The starting design was a 63-residue minibinder that laid one strand and two helices against leucyl aminopeptidase from Campylobacterota. All structures and binding effects described here were inferred by computation, and none was observed in an experiment.

The target, possibly a single domain of the enzyme: MHSIVGAAENMIGGNAYKPDDVLYSREGKSIEVRNTDAEGRLVLADCLSYAQDLKPDILIDFATLTGACVVALGEYTSGIMGHNDKLKLEFEKIALDSGELMACLPFYRHLKKLIESKIADVCNVGSSRYGGAISAGLFLSEFIRDEYKDKWLHIDIAGPAYVEKEWDINPSGGSGAGVRAGIEFILTQAVKG

The starting design: MKKLKLVFVLPFLASSKSRKISDDMSFDEQVLNRKGKGVTREEALRRGQNMARAFEEVAERVQ

The predicted pose of the binder on its target:
């Protein structure tokens, strides 16, 4: 079992990138940077590229990624995304049994049009403000190799991660967003294996 | 019986002190930045490392 930890800063009016900048990812895909405030998914894309070099049987990211996920699901519910519907439903059940609120979100491939670019392989944000949690997940999917697409889950924990201190009033039960679900998932895979 | 190789990626977003919320930002972006306000890069990294440690400890016990 391997864990990869990353951190990124969101920038408002920050000039680390200019509109229409093209960046090259670790995976080798080019990215049109249309929104400089969506920097976290760029870091996550490179982390996912590295993680795939480890040849995972299952690859899961827990990311404080989008405000759209908070708007869609509220402050206490994480969004589960990915291409493998059975794996998504399994993780959802495990999360709920562990006491974490999570829900599967749609991951329709035709919505990939929202992140198309004329000057790069992909755009870092969708052409529409709507469906931002899903378009962010579809952006990350561009960095998942075909052989790993059915082995990957993207879990947007932006809601619960930012209020966990207010929920965590019991030191013995205090755990961060995604921790209980992740622990139970590990335990479940050990029993299967 | 094969043991599965689980790989977790645990990025937490941080808010820099130079980041300001503006009306130019979409409502969704404003929501994320308000809720993450005050989370330093060091705190974001620490949260991810604590999560990784918890997963590694469990995985070691059940291998």
């Amino acid at each position: 079992m391997h864990s990869i930890v990353g951190a990124a800063e969101n920038m408002i009016g920050g000039n680390a990138y200019k509109p229409d900048d093209v960046l090259y990812s670790r995976e080798g895909k080019s990215i049109e940077v249309r929104n400089t405030d969506a920097e976290g998914r760029l870091v996550l894309a490179d982390c996912l590229s590295y993680a795939q070099d480890l040849k995972p049987d299952i690859l899961i990211d827990f990311a404080t990624l989008t405000g759209a996920c908070v708007v869609a699901l509220g402050e206490y519910t994480s969004g589960i995304m990915g291409h493998n519907d059975k794996l998504k439903l399994e993780f959802e059940k495990i999360a709920l049994d562990s006491g974490e609120l999570m829900a599967c979100l749609p991951f329709y491939r035709h919505l990939k049009k929202l992140i198309e670019s004329k000057i790069a392989d992909v755009c870092n944000v969708g052409s529409s403000r709507y469906g931002g949690a899903i378009s962010a997940g579809l952006f990350l999917s561009e960095f998942i190799r075909d052989e790993y697409k059915d082995k990957w889950l993207h879990i947007d924990i932006a809601g619960p991660a930012y209020v966990e201190k207010e929920w965590d009033i019991n030191p013995s039960g205090g755990s961060g967003a995604g921790v209980r679900a992740g622990i139970e998932f590990i335990l479940t895979q050990a029993v299967k294996g | 019986m094969k043991k599965l190789k689980l790989v977790f990626v645990l990025p937490f977003l941080a808010s820099s002190k130079s980041r300001k919320i503006s009306d130019d930002m979409s409502f969704d972006e404003q929501v994320l930045n308000r809720k993450g306000k005050g989370v330093t890069r060091e705190e974001a990294l620490r949260r991810g490392q604590n999560m990784a440690r918890a997963f590694e400890e469990v995985a070691e016990r059940v291998q």

The binder's strand ran between two target strands, making backbone hydrogen bonds to H2, I4 and G6 on one side and I58, I60 and F62 on the other. Its first helix rested near target G67, V70, V71 and Y162. Its second helix covered a hydrophobic surface that included target F62, V179, I183 and I186. Each candidate was made from the best design so far, called the parent sequence, and compared with it.

The first candidate changed R to H at position 19, in a binder loop. The arginine had touched target N10, M11 and I12 and formed a salt bridge with D37. Predicted binding was essentially unchanged. H19 found no lasting partner, and binder F27 lost contact with target V71. The salt bridge apparently contributed little, as is common for charge pairs that compete with water. The edit was not kept.

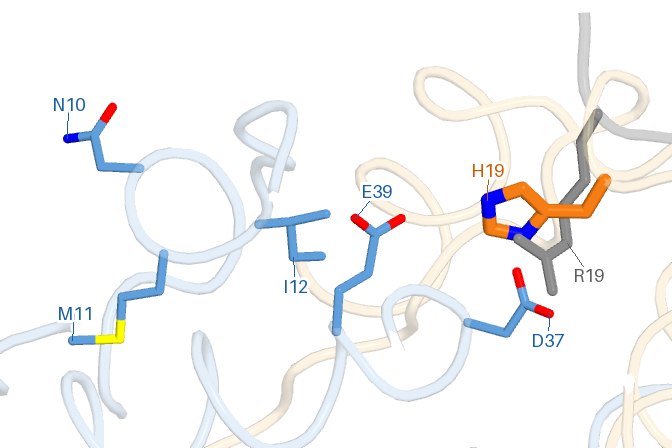
R to H at position 19, with the old side chain gray, the new one orange, and target N10, M11, I12, D37 and E39 blue. Only one of the repeated predictions is pictured each time, with dashes for its possible hydrogen bonds; the text goes by what most predictions agree on, which may be fewer bonds.

In the second helix, Q to Y at position 49 replaced a glutamine that lay against target V5. This candidate was predicted to bind about as tightly as the parent sequence. The tyrosine made no consistent contact, and binder F27 again parted from target V71. A larger ring presumably offered nothing without a surface to rest on, and Q49 stayed.

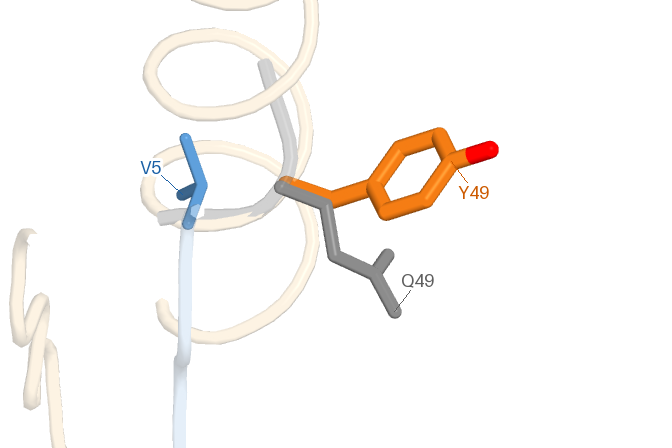
Q to Y at position 49, beside target V5.

The edit F to L at position 55 removed a ring that touched target M1, F62, V179, G182, I183 and I186. Predicted binding held steady. Leucine kept G182, I183 and I186, gave up the others and reached V5. Elsewhere, binder E29 met target D37, and binder K35 gained a hydrogen bond to the backbone of target G159. A smaller hydrophobic residue seemed sufficient, but F55 was retained.

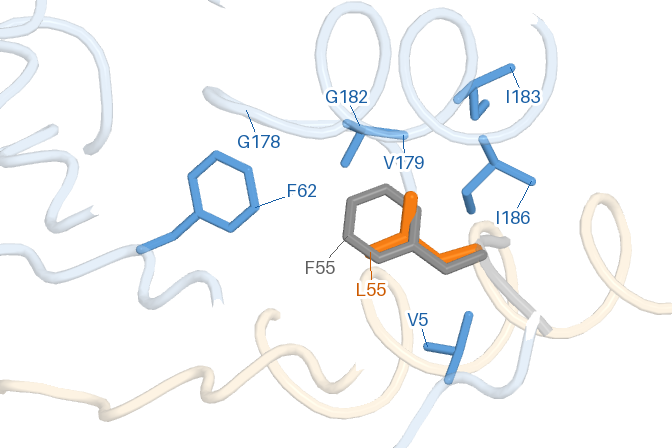
F to L at position 55, among target V5, F62, V179, G182, I183 and I186.

Next door, A to T at position 54 enlarged a residue that only grazed target V179 and I183. The edit made no appreciable difference to predicted binding. Threonine settled against I183, while binder K35 traded its salt bridge with target E75 for hydrogen bonds to the backbones of G159 and Y162. These gains and losses may have offset each other, and the edit was set aside.

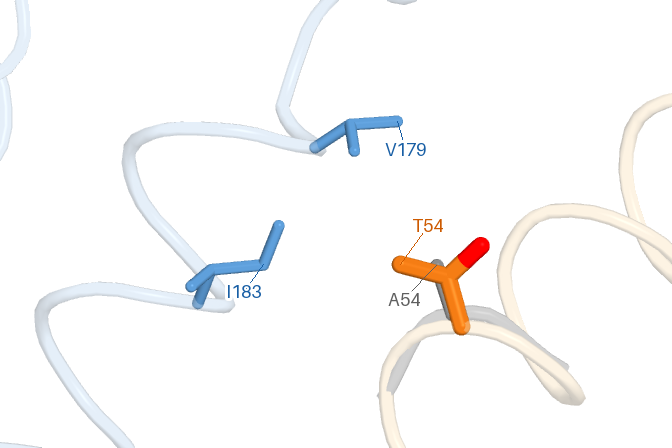
A to T at position 54, near target V179 and I183.

Another candidate carried R to M at position 47, also in the second helix, where the arginine had hydrogen-bonded to the backbone of target A161. It was predicted to bind more tightly. Methionine lay against target A161 and Y162, and binder K35 bonded to the backbone of target G159, although binder K5 drew back from target L54. An uncharged side chain probably suited this patch because it could sit beside alanine and tyrosine without the cost of stripping water from a charge. This candidate became the parent sequence.

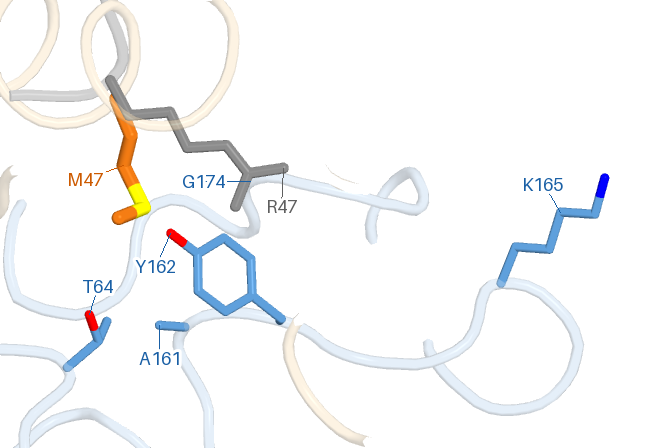
R to M at position 47, with target T64, A161, Y162, K165 and G174.

In the binder's strand, L to F at position 10 altered a residue that touched target F62 and shared a backbone hydrogen bond with I4. Predicted binding was reduced. Phenylalanine still reached F62, but the bond to I4 was gone, suggesting that the rigid ring disturbed the pairing of the strands. The parent sequence kept its leucine.

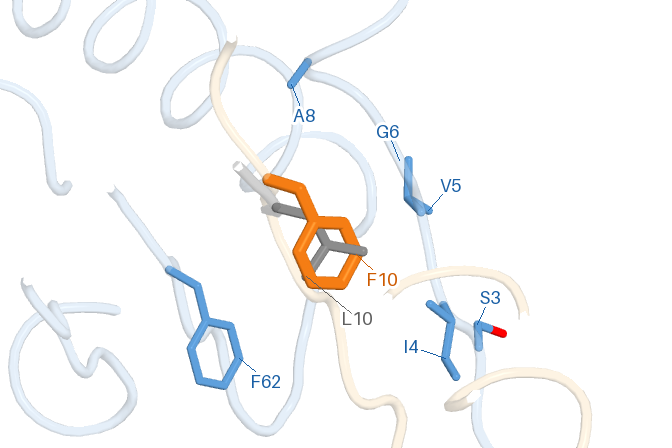
L to F at position 10, with target S3, I4, V5, G6, A8 and F62.

Two edits then came together, L to M at position 10 and P to F at position 11. In the parent sequence both old residues touched target F62, and L10 also made its backbone bond to I4. Predicted binding improved, and both edits were carried forward.

M10 touched target S3 and made backbone hydrogen bonds with I4 and G6. F11 bonded through its backbone to target F62 and T64 and nestled among G6, A7, A8, G40, V43, L44 and A63. Nearby, binder F8 gained target G182 and F185, and binder F12 bonded to the backbone of target G6. Binder R19 lost its salt bridge, and K35 its contact with target V70. Proline lacks a backbone amide hydrogen, so replacing it plausibly repaired the strand pairing while the ring filled a pocket. Flexible methionine may also have fitted where phenylalanine had not. Neither edit was tried alone, so the credit belonged to the pair.

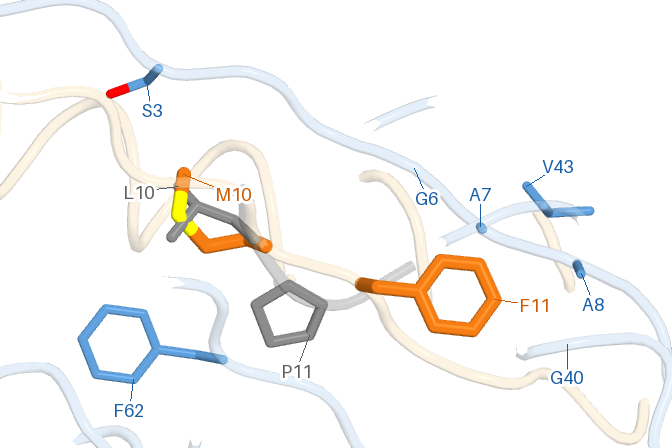
L to M at position 10 and P to F at position 11, with target S3, G6, A7, A8, G40, V43 and F62.

The edit F to M at position 11 took that ring out of the pocket around target G40, V43 and L44. Predicted binding stayed about the same. Methionine preserved the backbone bonds to F62 and T64 and most of the pocket contacts, apart from A7 and A8. Binder F12 gained target A161 but lost its backbone bonds to G6 and A8, and binder L13 left target N10. Aromaticity therefore seemed unnecessary here, given a sizeable hydrophobic residue able to pair through its backbone. F11 remained.

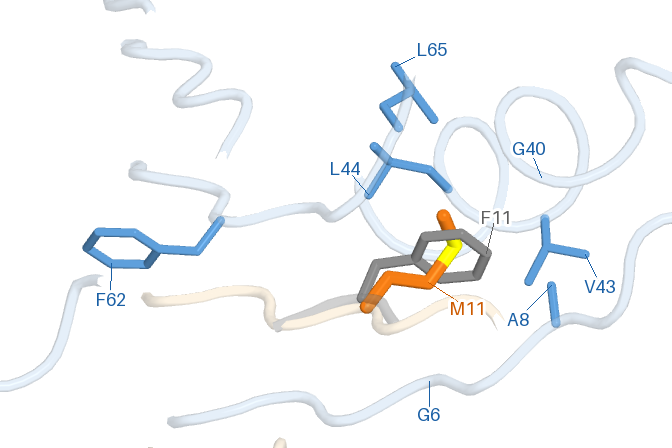
F to M at position 11, among target G6, A8, G40, V43, L44, F62 and L65.

In the first helix, G to I at position 36 added a side chain where glycine had only brushed target Y162. The candidate was predicted to bind more tightly and became the parent sequence. Isoleucine touched both N10 and Y162 on the target. Binder F12, L13 and A14 gained contacts with target Y162, T64 and E9 respectively, while binder S16 lost a hydrogen bond to E9. The new side chain probably filled an empty space, and replacing a flexible glycine may also have steadied the helix.

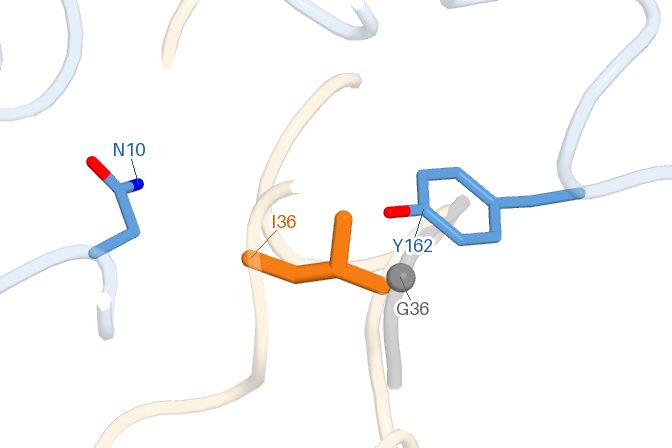
G to I at position 36, with target N10 and Y162.

With G to A at position 48, a methyl group was added to a second-helix residue that scarcely reached target V5. Predicted binding was unchanged. Alanine made contact with V5 as binder Q49 lost it, so one contact may simply have replaced another. The glycine stayed.

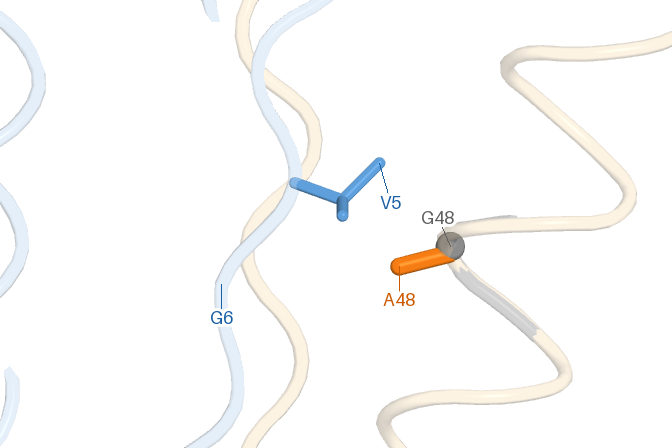
G to A at position 48, next to target V5 and G6.

One candidate combined K to Y at position 3 with E to V at position 43. The lysine, in a loop, had skimmed target D57, and the glutamate, in the second helix, had no regular partner. Together the edits left predicted binding much as it was. Y3 remained only marginally near D57 and V43 did not engage the target, so both positions seemed peripheral. Neither edit was kept.

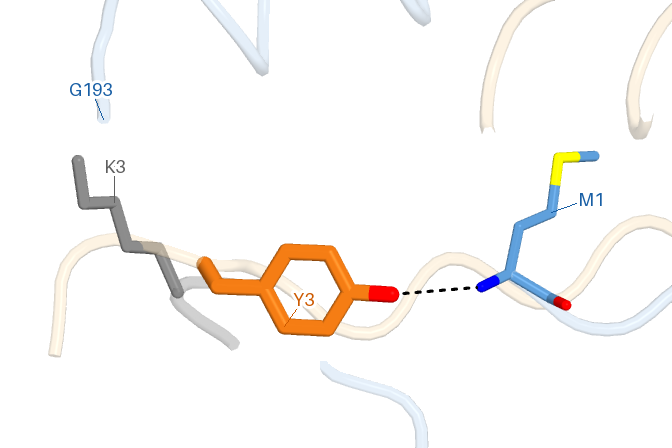
K to Y at position 3, with target M1 and G193.

Another paired L to M at position 4 with L to N at position 45. The first leucine, in a loop, had touched target D57, and the other, in the second helix, had touched A7. Predicted binding showed no real change. M4 added target I58, whereas N45 only grazed V5 and A7. Binder R19 and R41 picked up target I12 and A7 respectively. The effects could have been small or could have cancelled, and both leucines were retained.

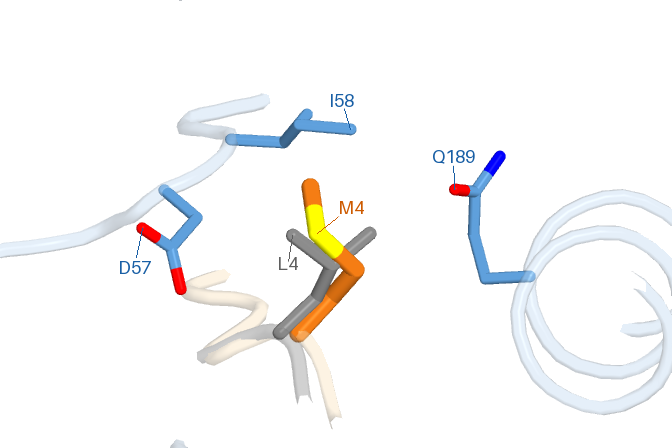
L to M at position 4, with target D57, I58 and Q189.

The edit M to V at position 47 shortened the side chain that leaned on target Y162. This candidate was predicted to bind about as well as the parent sequence. Valine touched target G174 instead, and binder K35 also lost contact with Y162. The earlier gain at this position thus probably owed more to exchanging arginine for a nonpolar residue than to any contact particular to methionine. M47 was kept.

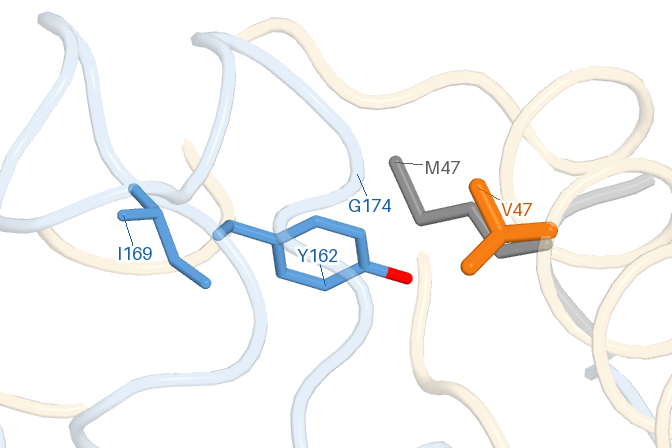
M to V at position 47, near target Y162, I169 and G174.

Further along that helix, E to L at position 56 replaced a glutamate that touched and hydrogen-bonded to target S3. Predicted binding was again level. Leucine lay against target M1 and S3, and the added nonpolar contact may have made up for the missing bond. The edit was dropped.

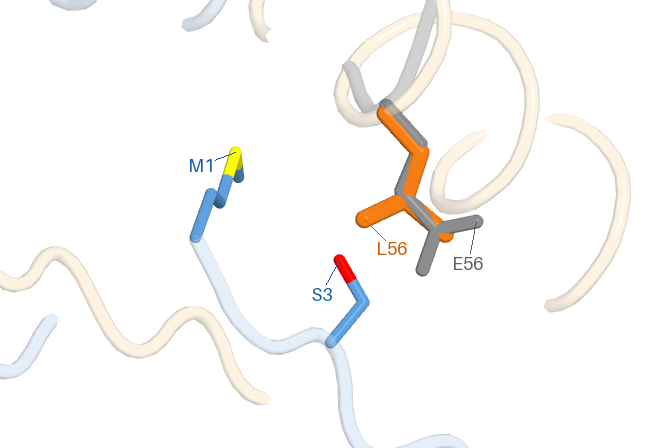
E to L at position 56, beside target M1 and S3.

The edit E to D at position 43 shortened an acidic side chain that had no persistent contact with the target. It left predicted binding unchanged and was not adopted. Aspartate found no partner either, consistent with a position outside the interface.

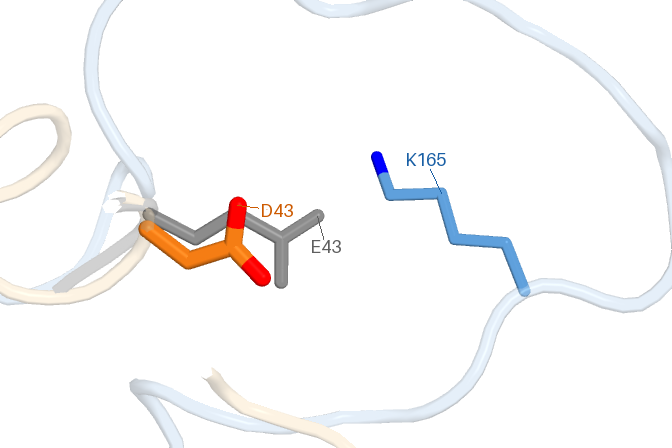
E to D at position 43, with target K165.

The edit F to L at position 55 was then made in the current parent sequence, where the ring still touched target M1, F62, V179, G182, I183 and I186. Predicted binding was about the same. Leucine lost F62 and V179. Binder V9 and E56 gained target L48 and M1 respectively, while binder F8 lost target G182 and F185, and F12 lost target Y162. In both backgrounds this site seemed to accept either hydrophobic residue, and F55 stayed.

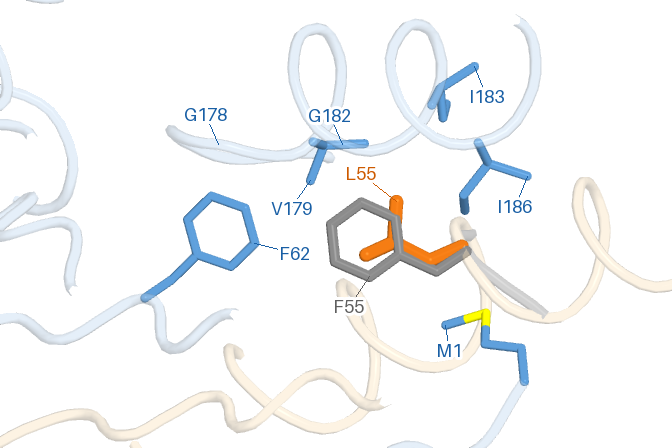
F to L at position 55, among target M1, F62, V179, G182, I183 and I186.

The best design overall carried L to M at position 10, P to F at position 11, G to I at position 36 and R to M at position 47. It was predicted to bind far more tightly than the starting design, and its interface was modelled with confidence.

Its sequence: MKKLKLVFVMFFLASSKSRKISDDMSFDEQVLNRKIKGVTREEALRMGQNMARAFEEVAERVQ

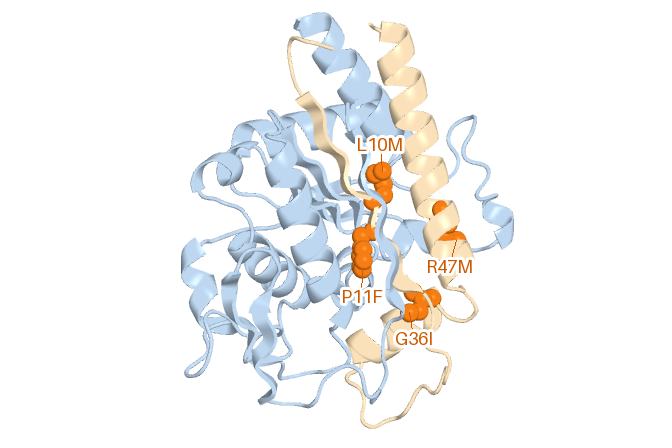
The whole final complex, with the target pale blue, the binder pale orange and the side chains that differ from the start as orange spheres.

Against this target, the predictions favored a binder strand whose backbone paired with the target on both sides, across positions 5 to 14, with hydrophobic side chains from 6 to 13. They favored a large nonpolar residue at position 11, either F or M, alongside M at 10. Around target Y162 they preferred nonpolar side chains, with I over G at binder position 36, and M over R at 47, where V did about as well as M. Binder M51, F55 and V58 covered the target's hydrophobic helix from V179 to L187, and L could stand in at 55.

The choices to avoid, on these predictions, were phenylalanine at position 10, glycine at 36, arginine at 47 and probably proline at 11. The edits tried at positions 3, 4, 19, 43, 45, 48, 49, 54 and 56 brought no predicted gain, even when they added a contact.